The target was plastocyanin from pea (Pisum sativum).

Target sequence: VEVLLGASDGGLAFVPSSLEVSAGETIVFKNNAGFPHNVVFDEDEIPAGVDASKISMPEEDLLNAPGETYSVKLDAKGTYKFYCSPHQGAGMVGQVTVN

Starting antibody Fv, numbered sequentially along each chain: VH: EVQLVESGGGLVQPGGSLRLSCAASGFTFSDSNMNWVRQAPGKGLEWVGEIFDIYSRYTTHYAESVKGRFTISRDDSKNSLYLQMNSLKTEDTAVYYCARETFDYSGKKLIYNPFDPWGQGTTVTVSS VL: DIVMTQTPLSLSVTPGQPASISCKSSQSITKSTGRTYLNWVLQKPGQSPQRLIYEASKRASGVPDRFSGSGSGTDFTLKISRVEAEDVGVYYCMQTLKLKTFGQGTKLEIK

Backbone model:
């Protein structure tokens, strides 16, 4: 399953911003627009017992160029919210539900 | 030299309006988030609100105490930040400062620079 | 809102002696994925505020190494190893994780 970082029009968004996956399915976050972005899971908005630092990029790391990727597998069932760290306040957020 | 200079303060009656400006120089203004902070006489610092850079589509947020009365805007072509204050109350009397917040994307790592620099402040007095 | 609480609110220090200021947040402002969103700001008498420490422990450019910050999560400390006359002013902690919130300030005076 692929999630794009940045809309084709340059908007600060994950595309799609909401998705459902099966446990253990690989999610590939891909820089689309070429503007630097990252993927950080909100430690207050993930299933209990999940370590946000194990599934997130470090906040200072970036996917800098079009086509760069970050892949993750989510095993615990539930809803995981994620964001781009410098753009969270501007609404660059998304969620994935693991069934 | 990175500088922020506020202006537009003055005396205004309760219920009145006033517009403050913050002139920026020495950096790429459009890449910066900007904040307004105020300080009532003899009191501590209170955050008023923020406006994000062009990449974040100039998203704004406000402290609850000013929401609905104050509007933050910017004009990147003039390197200027604005605070429109409406329905002013005596408790809005304060020195108003602007301050810069940046994220630097130019290197391999994202570099965060909160609240540097601050301007010198402009005084707003709301009084009958 | 994240409430920032400073202690003490006032401090009187003999020159050359150490000083310590505590700041506590109502919820964690340290992200497990990276940053601590805790800053210290100094306002000297008659001046605008200036950045002193950011990310809990990083000194801003030009800040003497007698200033040090520490802490994580909800508990933070600013220390001045040897107070000088120029250190007089009000010290504020500030969080920038969710909106922005200042502590009440700690006034440092020379006795």

All structures and effects on binding were computed, and none was tested experimentally.

Heavy-chain threonine 59 to leucine, in CDR-H2, was evaluated for its effect on binding, and the prediction was unfavorable. Both side chains lay against target Ala90, but heavy-chain His61 lost its packing and hydrogen bond with target Gly89. The larger residue may have pushed the two surfaces apart there.

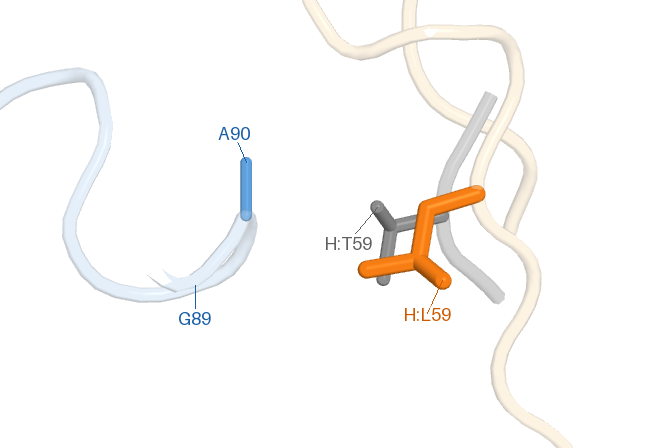
Heavy-chain threonine 59 to leucine beside target Gly89 and Ala90, with the old side chain gray, the new one orange and the target blue. These views use one predicted model apiece and draw its polar contacts as dashes; the description keeps to bonds found in a majority of the models.

Heavy-chain phenylalanine 103 to leucine, in CDR-H3, was predicted to be probably weaker than the parent sequence, the best design so far. Leucine still met target Pro86, but heavy-chain Tyr105 lost its contact with target Phe35 and its hydrogen bond to His87. The ring may have helped position the loop.

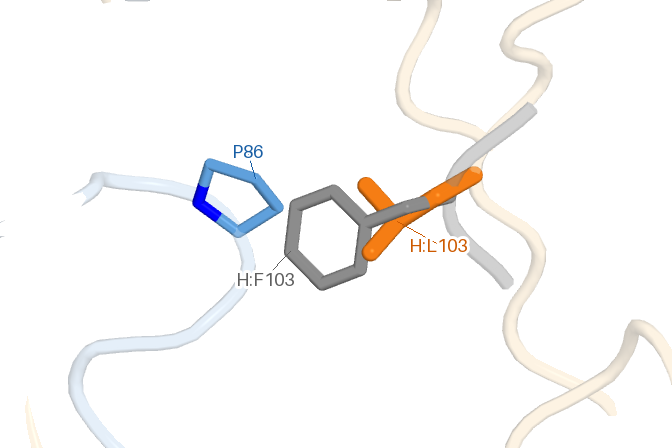
Heavy-chain phenylalanine 103 to leucine at target Pro86.

Heavy-chain threonine 59 to phenylalanine was expected to weaken binding greatly. The variant could not be placed reliably on the target, so its contacts were unknown. Taken with the leucine result, this suggested little room beside target Ala90.

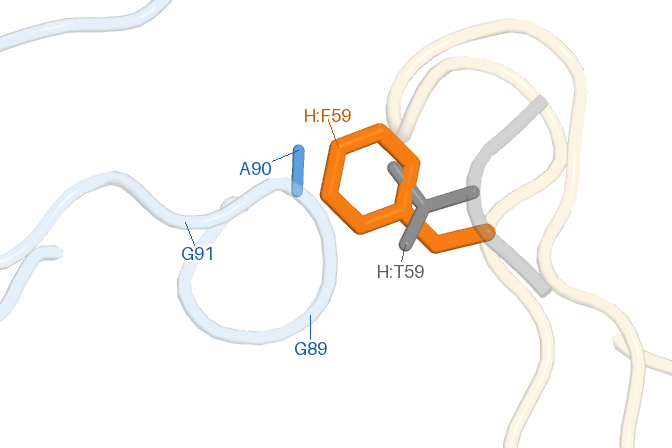
Heavy-chain threonine 59 to phenylalanine near target Gly89, Ala90 and Gly91.

Light-chain threonine 33 to leucine, in CDR-L1, received a slightly favorable prediction and entered the parent sequence. The residue kept its main-chain hydrogen bond to target Glu59 and its contact with Ser56, while trading target Val40 and Ala52 for Ser53 and Pro58. The longer side chain seemed to fit this stretch a little better.

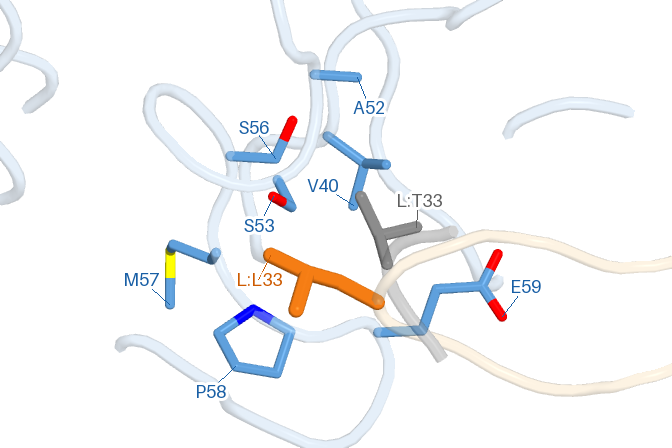
Light-chain threonine 33 to leucine among target Val40, Ala52, Ser53, Ser56, Pro58 and Glu59.

Heavy-chain tyrosine 55 to phenylalanine, in CDR-H2, was modeled as weaker than the parent sequence. Either ring rested on target Phe35, and the missing hydroxyl had no identified partner, so the contacts did not explain the loss.

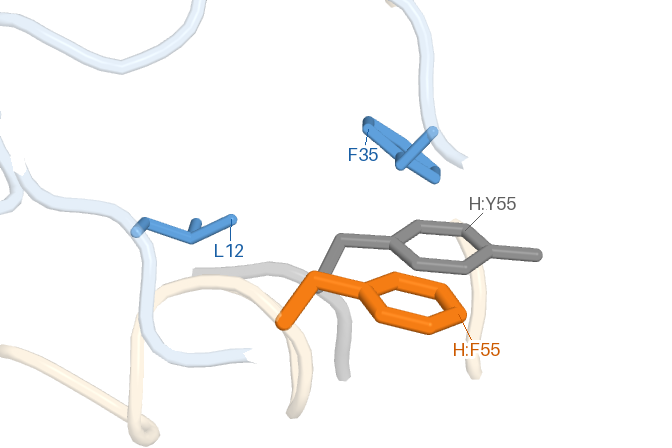
Heavy-chain tyrosine 55 to phenylalanine near target Leu12 and Phe35.

Light-chain leucine 33 to asparagine was expected to leave binding about as it was, and leucine stayed. Asparagine gave up packing against target Ser56 and Pro58 but hydrogen-bonded to the backbone of Ser56 and Met57. Polar bonds from a similarly sized residue apparently made up for the nonpolar contact.

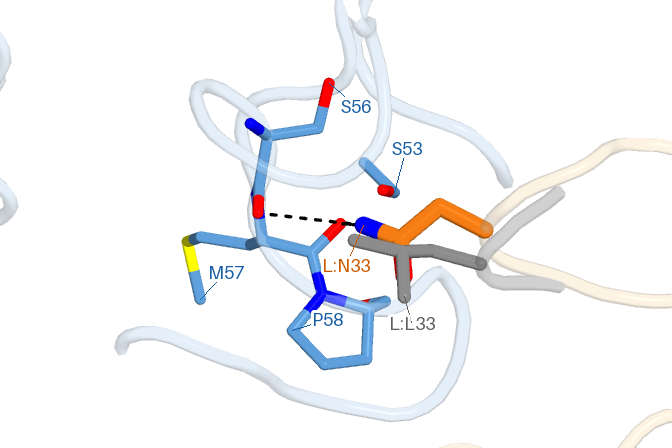
Light-chain leucine 33 to asparagine beside target Ser53, Ser56, Met57 and Pro58.

For heavy-chain tyrosine 55 to aspartate, the computed effect on binding was slightly unfavorable. Contact with target Phe35 persisted. Since aspartate cost less than phenylalanine had, a polar end may have mattered more here than the ring alone.

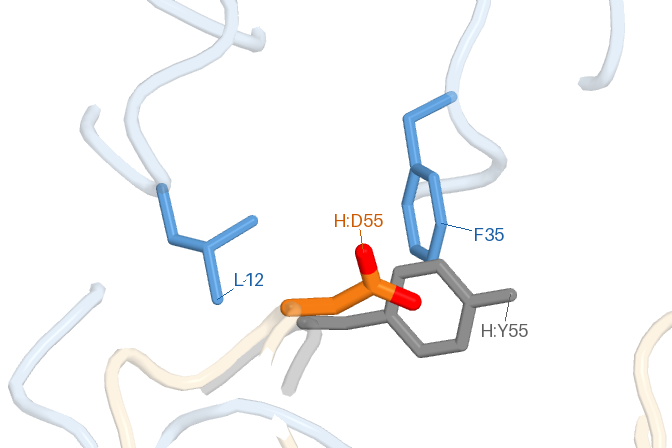
Heavy-chain tyrosine 55 to aspartate near target Leu12 and Phe35.

Heavy-chain leucine 110 to valine, in CDR-H3, gave weaker predicted binding than the parent sequence. Valine preserved the main-chain hydrogen bond to target Glu60 and the packing against Glu60 and Leu62, but fell short of Pro86, probably leaving that nonpolar surface less well covered. Heavy-chain His61 also lost its bond to target Gly89.

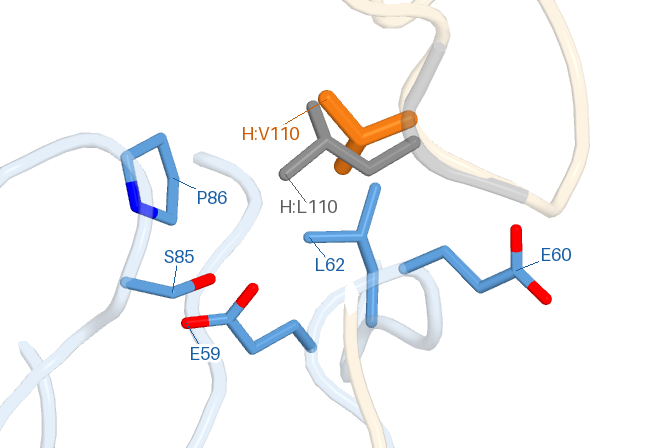
Heavy-chain leucine 110 to valine among target Glu60, Leu62 and Pro86.

Heavy-chain arginine 57 to glycine, heavy-chain glycine 107 to serine and light-chain tyrosine 37 to arginine were together expected to weaken binding. The heavy-chain positions, in CDR-H2 and CDR-H3, made marginal contact at most. In CDR-L1, Arg37 replaced tyrosine's hydrogen bond and packing at target Glu59 with a salt bridge, while light-chain Lys31 left target Glu59 and Tyr83 for Asp42. The added charge may have disturbed that arrangement, though no substitution was isolated.

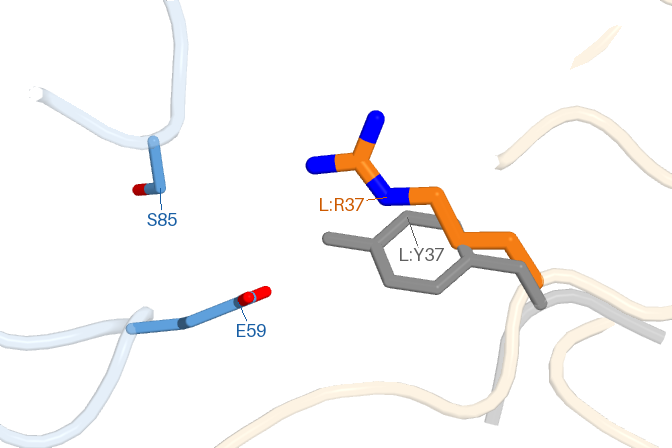
Light-chain tyrosine 37 to arginine near target Glu59 and Ser85.

Heavy-chain leucine 110 to asparagine drew a strongly unfavorable prediction. The amide added hydrogen bonds to the backbone of target Glu59 and Glu60 but, like valine, lost Pro86. Light-chain Arg35 also lost its salt bridge to target Glu59. The new bonds probably could not repay the cost of placing a polar group on a nonpolar surface.

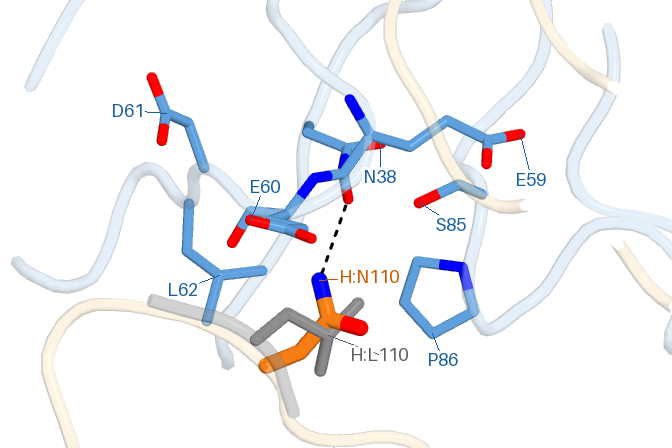
Heavy-chain leucine 110 to asparagine among target Glu59, Glu60, Leu62 and Pro86.

Heavy-chain serine 56 to aspartate, in CDR-H2, was computed to bind more weakly than the parent sequence. Serine had only grazed target Leu12, Pro86, His87 and Ala90, whereas aspartate pressed against the latter two and hydrogen-bonded to His87. Stripping water from a carboxylate on this largely hydrophobic patch may have outweighed the added contact.

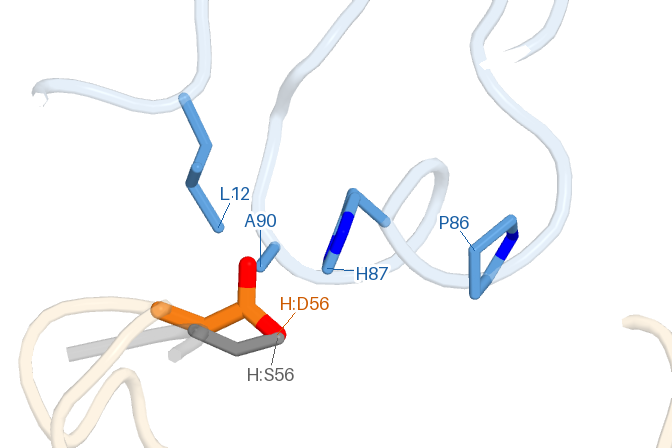
Heavy-chain serine 56 to aspartate beside target Leu12, Pro86, His87 and Ala90.

Light-chain lysine 31 to arginine, in CDR-L1, was expected to improve binding and was carried forward. Arginine stayed against target Glu59 and exchanged a hydrogen bond to Tyr83 for salt bridges with Asp42, Glu43 and Asp44. Its broad guanidinium group probably spanned this acidic loop more readily than lysine's amine. Light-chain Lys98 also paired with target Asp44.

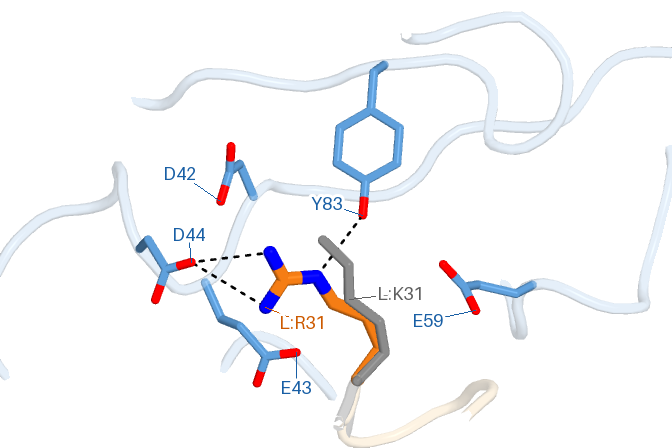
Light-chain lysine 31 to arginine among target Asp42, Glu43, Asp44, Glu59 and Tyr83.

Heavy-chain serine 56 to glycine, heavy-chain arginine 57 to tyrosine and light-chain glutamine 27 to arginine were evaluated together, and the prediction was slightly favorable. All three joined the parent sequence. Gly56 only brushed the target, and Tyr57 made no lasting contact. In CDR-L1, Arg27 turned a faint contact with target Asp44 into a salt bridge, and light-chain Lys98 gained one with target Asp42. Better charge pairing was a plausible cause, but the substitutions were not tested separately.

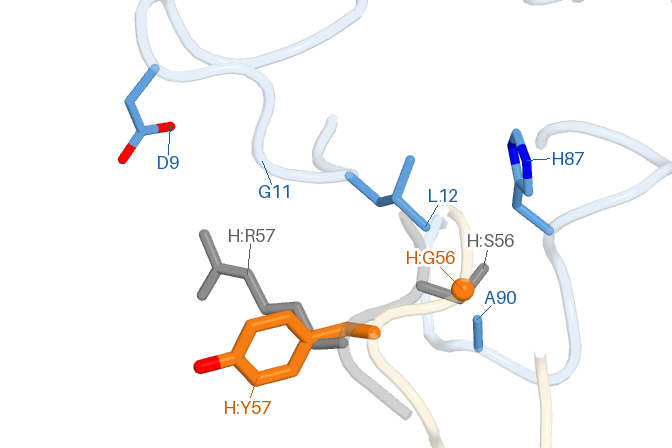
Heavy-chain serine 56 to glycine and arginine 57 to tyrosine near target Asp9, Gly11, Leu12, His87 and Ala90.

A variant combining heavy-chain phenylalanine 52 to isoleucine, heavy-chain glycine 56 to methionine and light-chain arginine 27 to asparagine was modeled as far weaker than the parent sequence. In CDR-H2, Ile52 lost the ring's hold on target Gly89 and Ala90, while light-chain Asn27 lost the bridge to target Asp44. Heavy-chain Met56 settled against target Leu12, Pro86, His87 and Ala90, but may have crowded its neighbors, since heavy-chain Thr59 lost its contact there. The shares of blame could not be separated.

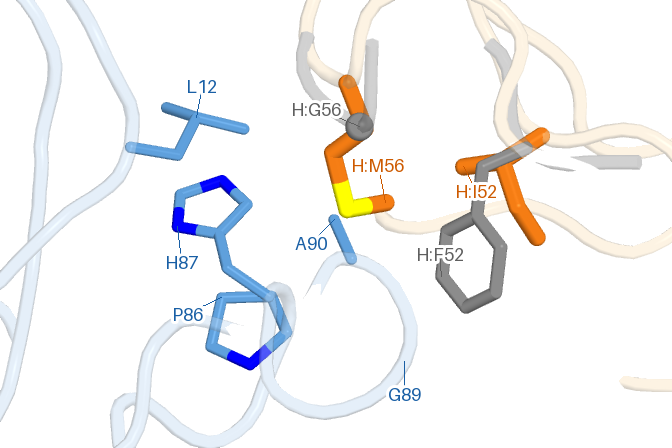
Heavy-chain glycine 56 to methionine and phenylalanine 52 to isoleucine beside target Leu12, Pro86, His87, Gly89 and Ala90.

Light-chain arginine 31 to lysine, tyrosine 37 to lysine and lysine 98 to aspartate were jointly expected to weaken binding. Lys31 still bridged target Asp42 and Asp44, but Lys37 lost tyrosine's contacts with target Glu59, and Asp98, in CDR-L3, lost the pairing with target Asp42. Both a looser hold on Glu59 and a new negative charge near the acidic loop could have contributed.

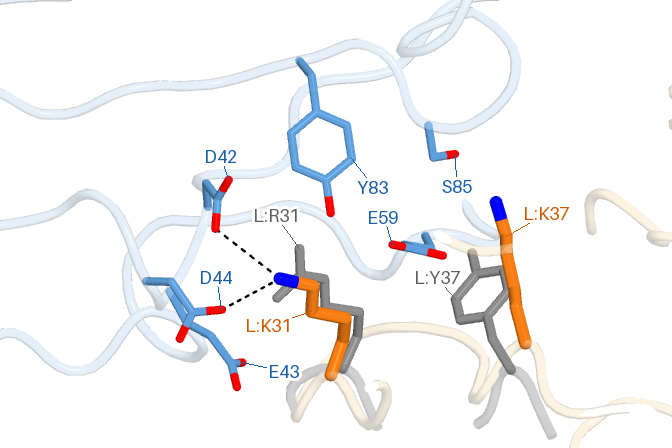
Light-chain arginine 31 to lysine and tyrosine 37 to lysine near target Asp42, Glu43, Asp44, Glu59 and Ser85.

Light-chain serine 32 to valine, in CDR-L1, had a favorable computed effect and was kept. The side-chain hydrogen bond to target Glu43 disappeared, but the backbone one remained, and valine nestled against Glu43 and Ala52. Even beside an acid, nonpolar packing was apparently worth more than a hydroxyl that water could also satisfy.

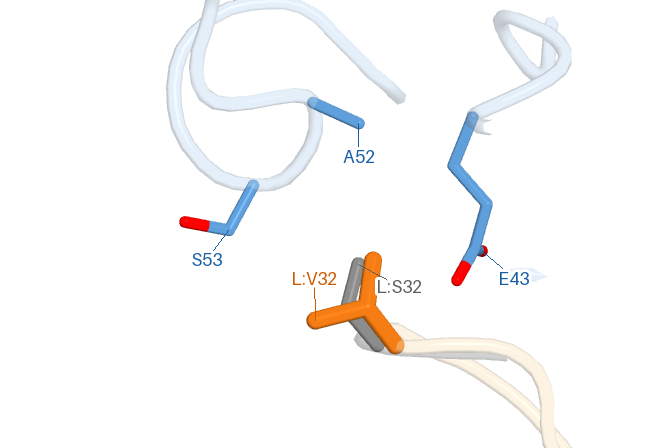
Light-chain serine 32 to valine beside target Glu43, Ala52 and Ser53.

Heavy-chain phenylalanine 103 to valine was predicted to be far weaker than the parent sequence. Valine scarcely reached target Pro86, heavy-chain Tyr105 lost target Pro36, and the CDR-H2 contacts shifted. Aromatic rings stack well on proline, and leucine's less certain penalty suggested that the cost grew as this side chain shrank.

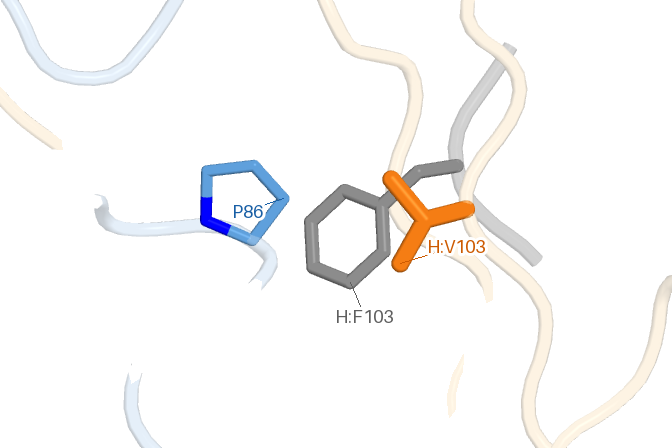
Heavy-chain phenylalanine 103 to valine at target Pro86.

Heavy-chain tyrosine 105 to phenylalanine, with light-chain arginine 31 to lysine and leucine 33 to asparagine, was expected to leave binding about the same and was not adopted. In CDR-H3, Phe105 retained target Phe35, Pro36, Leu62 and Pro86 and added His87. Light-chain Lys31 kept the bridge to target Glu43 and traded Asp44 for Tyr83, while light-chain Asn33 swapped some packing for a bond to the backbone of target Ser53. The tyrosine hydroxyl seemed dispensable, although opposing effects may have canceled.

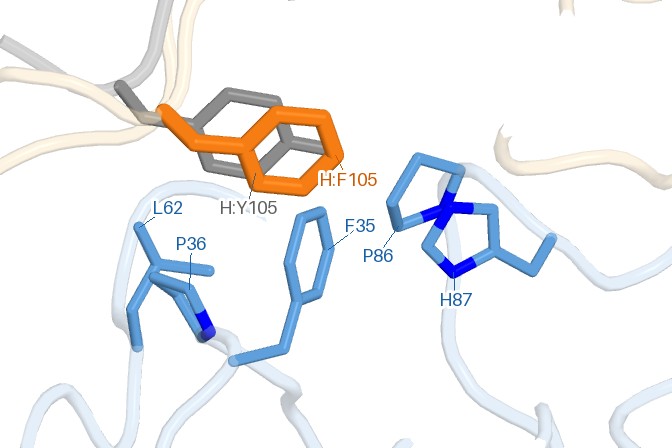
Heavy-chain tyrosine 105 to phenylalanine among target Phe35, Pro36, Leu62, Pro86 and His87.

Heavy-chain tyrosine 55 to methionine, tyrosine 105 to phenylalanine and leucine 110 to methionine were assessed together, and the prediction was unfavorable. Met55 still touched target Phe35, Phe105 kept its partners and added target His87, and Met110 reached target Glu60, Leu62 and Pro86. The contacts offered no explanation, though holding flexible methionines in place may have carried a cost.

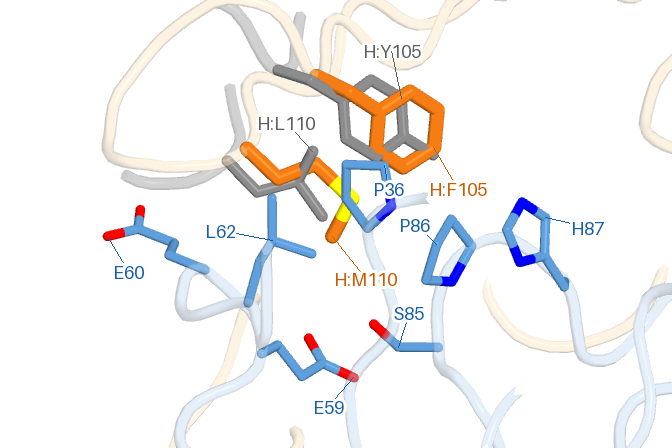
Heavy-chain leucine 110 to methionine and tyrosine 105 to phenylalanine near target Pro36, Glu60, Leu62, Pro86 and His87.

The best design overall carried heavy-chain Gly56 and Tyr57 with light-chain Arg27, Arg31, Val32 and Leu33. It was predicted to bind far better than the starting design, and its interface was modeled with confidence.

Final sequence: VH: EVQLVESGGGLVQPGGSLRLSCAASGFTFSDSNMNWVRQAPGKGLEWVGEIFDIYGYYTTHYAESVKGRFTISRDDSKNSLYLQMNSLKTEDTAVYYCARETFDYSGKKLIYNPFDPWGQGTTVTVSS VL: DIVMTQTPLSLSVTPGQPASISCKSSRSITRVLGRTYLNWVLQKPGQSPQRLIYEASKRASGVPDRFSGSGSGTDFTLKISRVEAEDVGVYYCMQTLKLKTFGQGTKLEIK

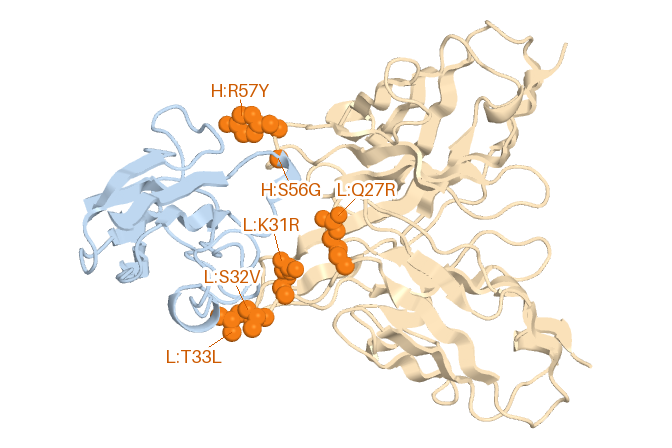
The final complex, with the target pale blue, the binder pale orange and the side chains that differ from the start as orange spheres.

On the target's hydrophobic surface, the predictions favored well-fitted nonpolar residues from the heavy chain: Phe103 on target Pro86, an aromatic ring at position 105 across target Phe35, Pro36 and Pro86, and Leu110 reaching both target Leu62 and Pro86. In CDR-H2 they favored tyrosine at 55 and small residues at 56 and 59, with heavy-chain Phe52 and His61 retained against target Gly89.

On the acidic surface, they favored a positive residue at light-chain 31, preferably arginine, facing target Asp42 to Asp44. Light-chain Arg27 was less certain, as its salt bridge was absent from the final model. Valine suited light-chain 32, and leucine or asparagine suited 33, whose backbone held target Glu59 together with light-chain Arg35 and Tyr37.

The predictions argued against bulk at heavy-chain 59, an acid at heavy-chain 56, smaller side chains at heavy-chain 103, and a shorter or polar residue at heavy-chain 110. Variants with a positive residue in place of light-chain Tyr37 also fared worse, though always alongside other substitutions. An added hydrogen bond or salt bridge did not by itself bring better predicted binding, particularly where existing packing was lost.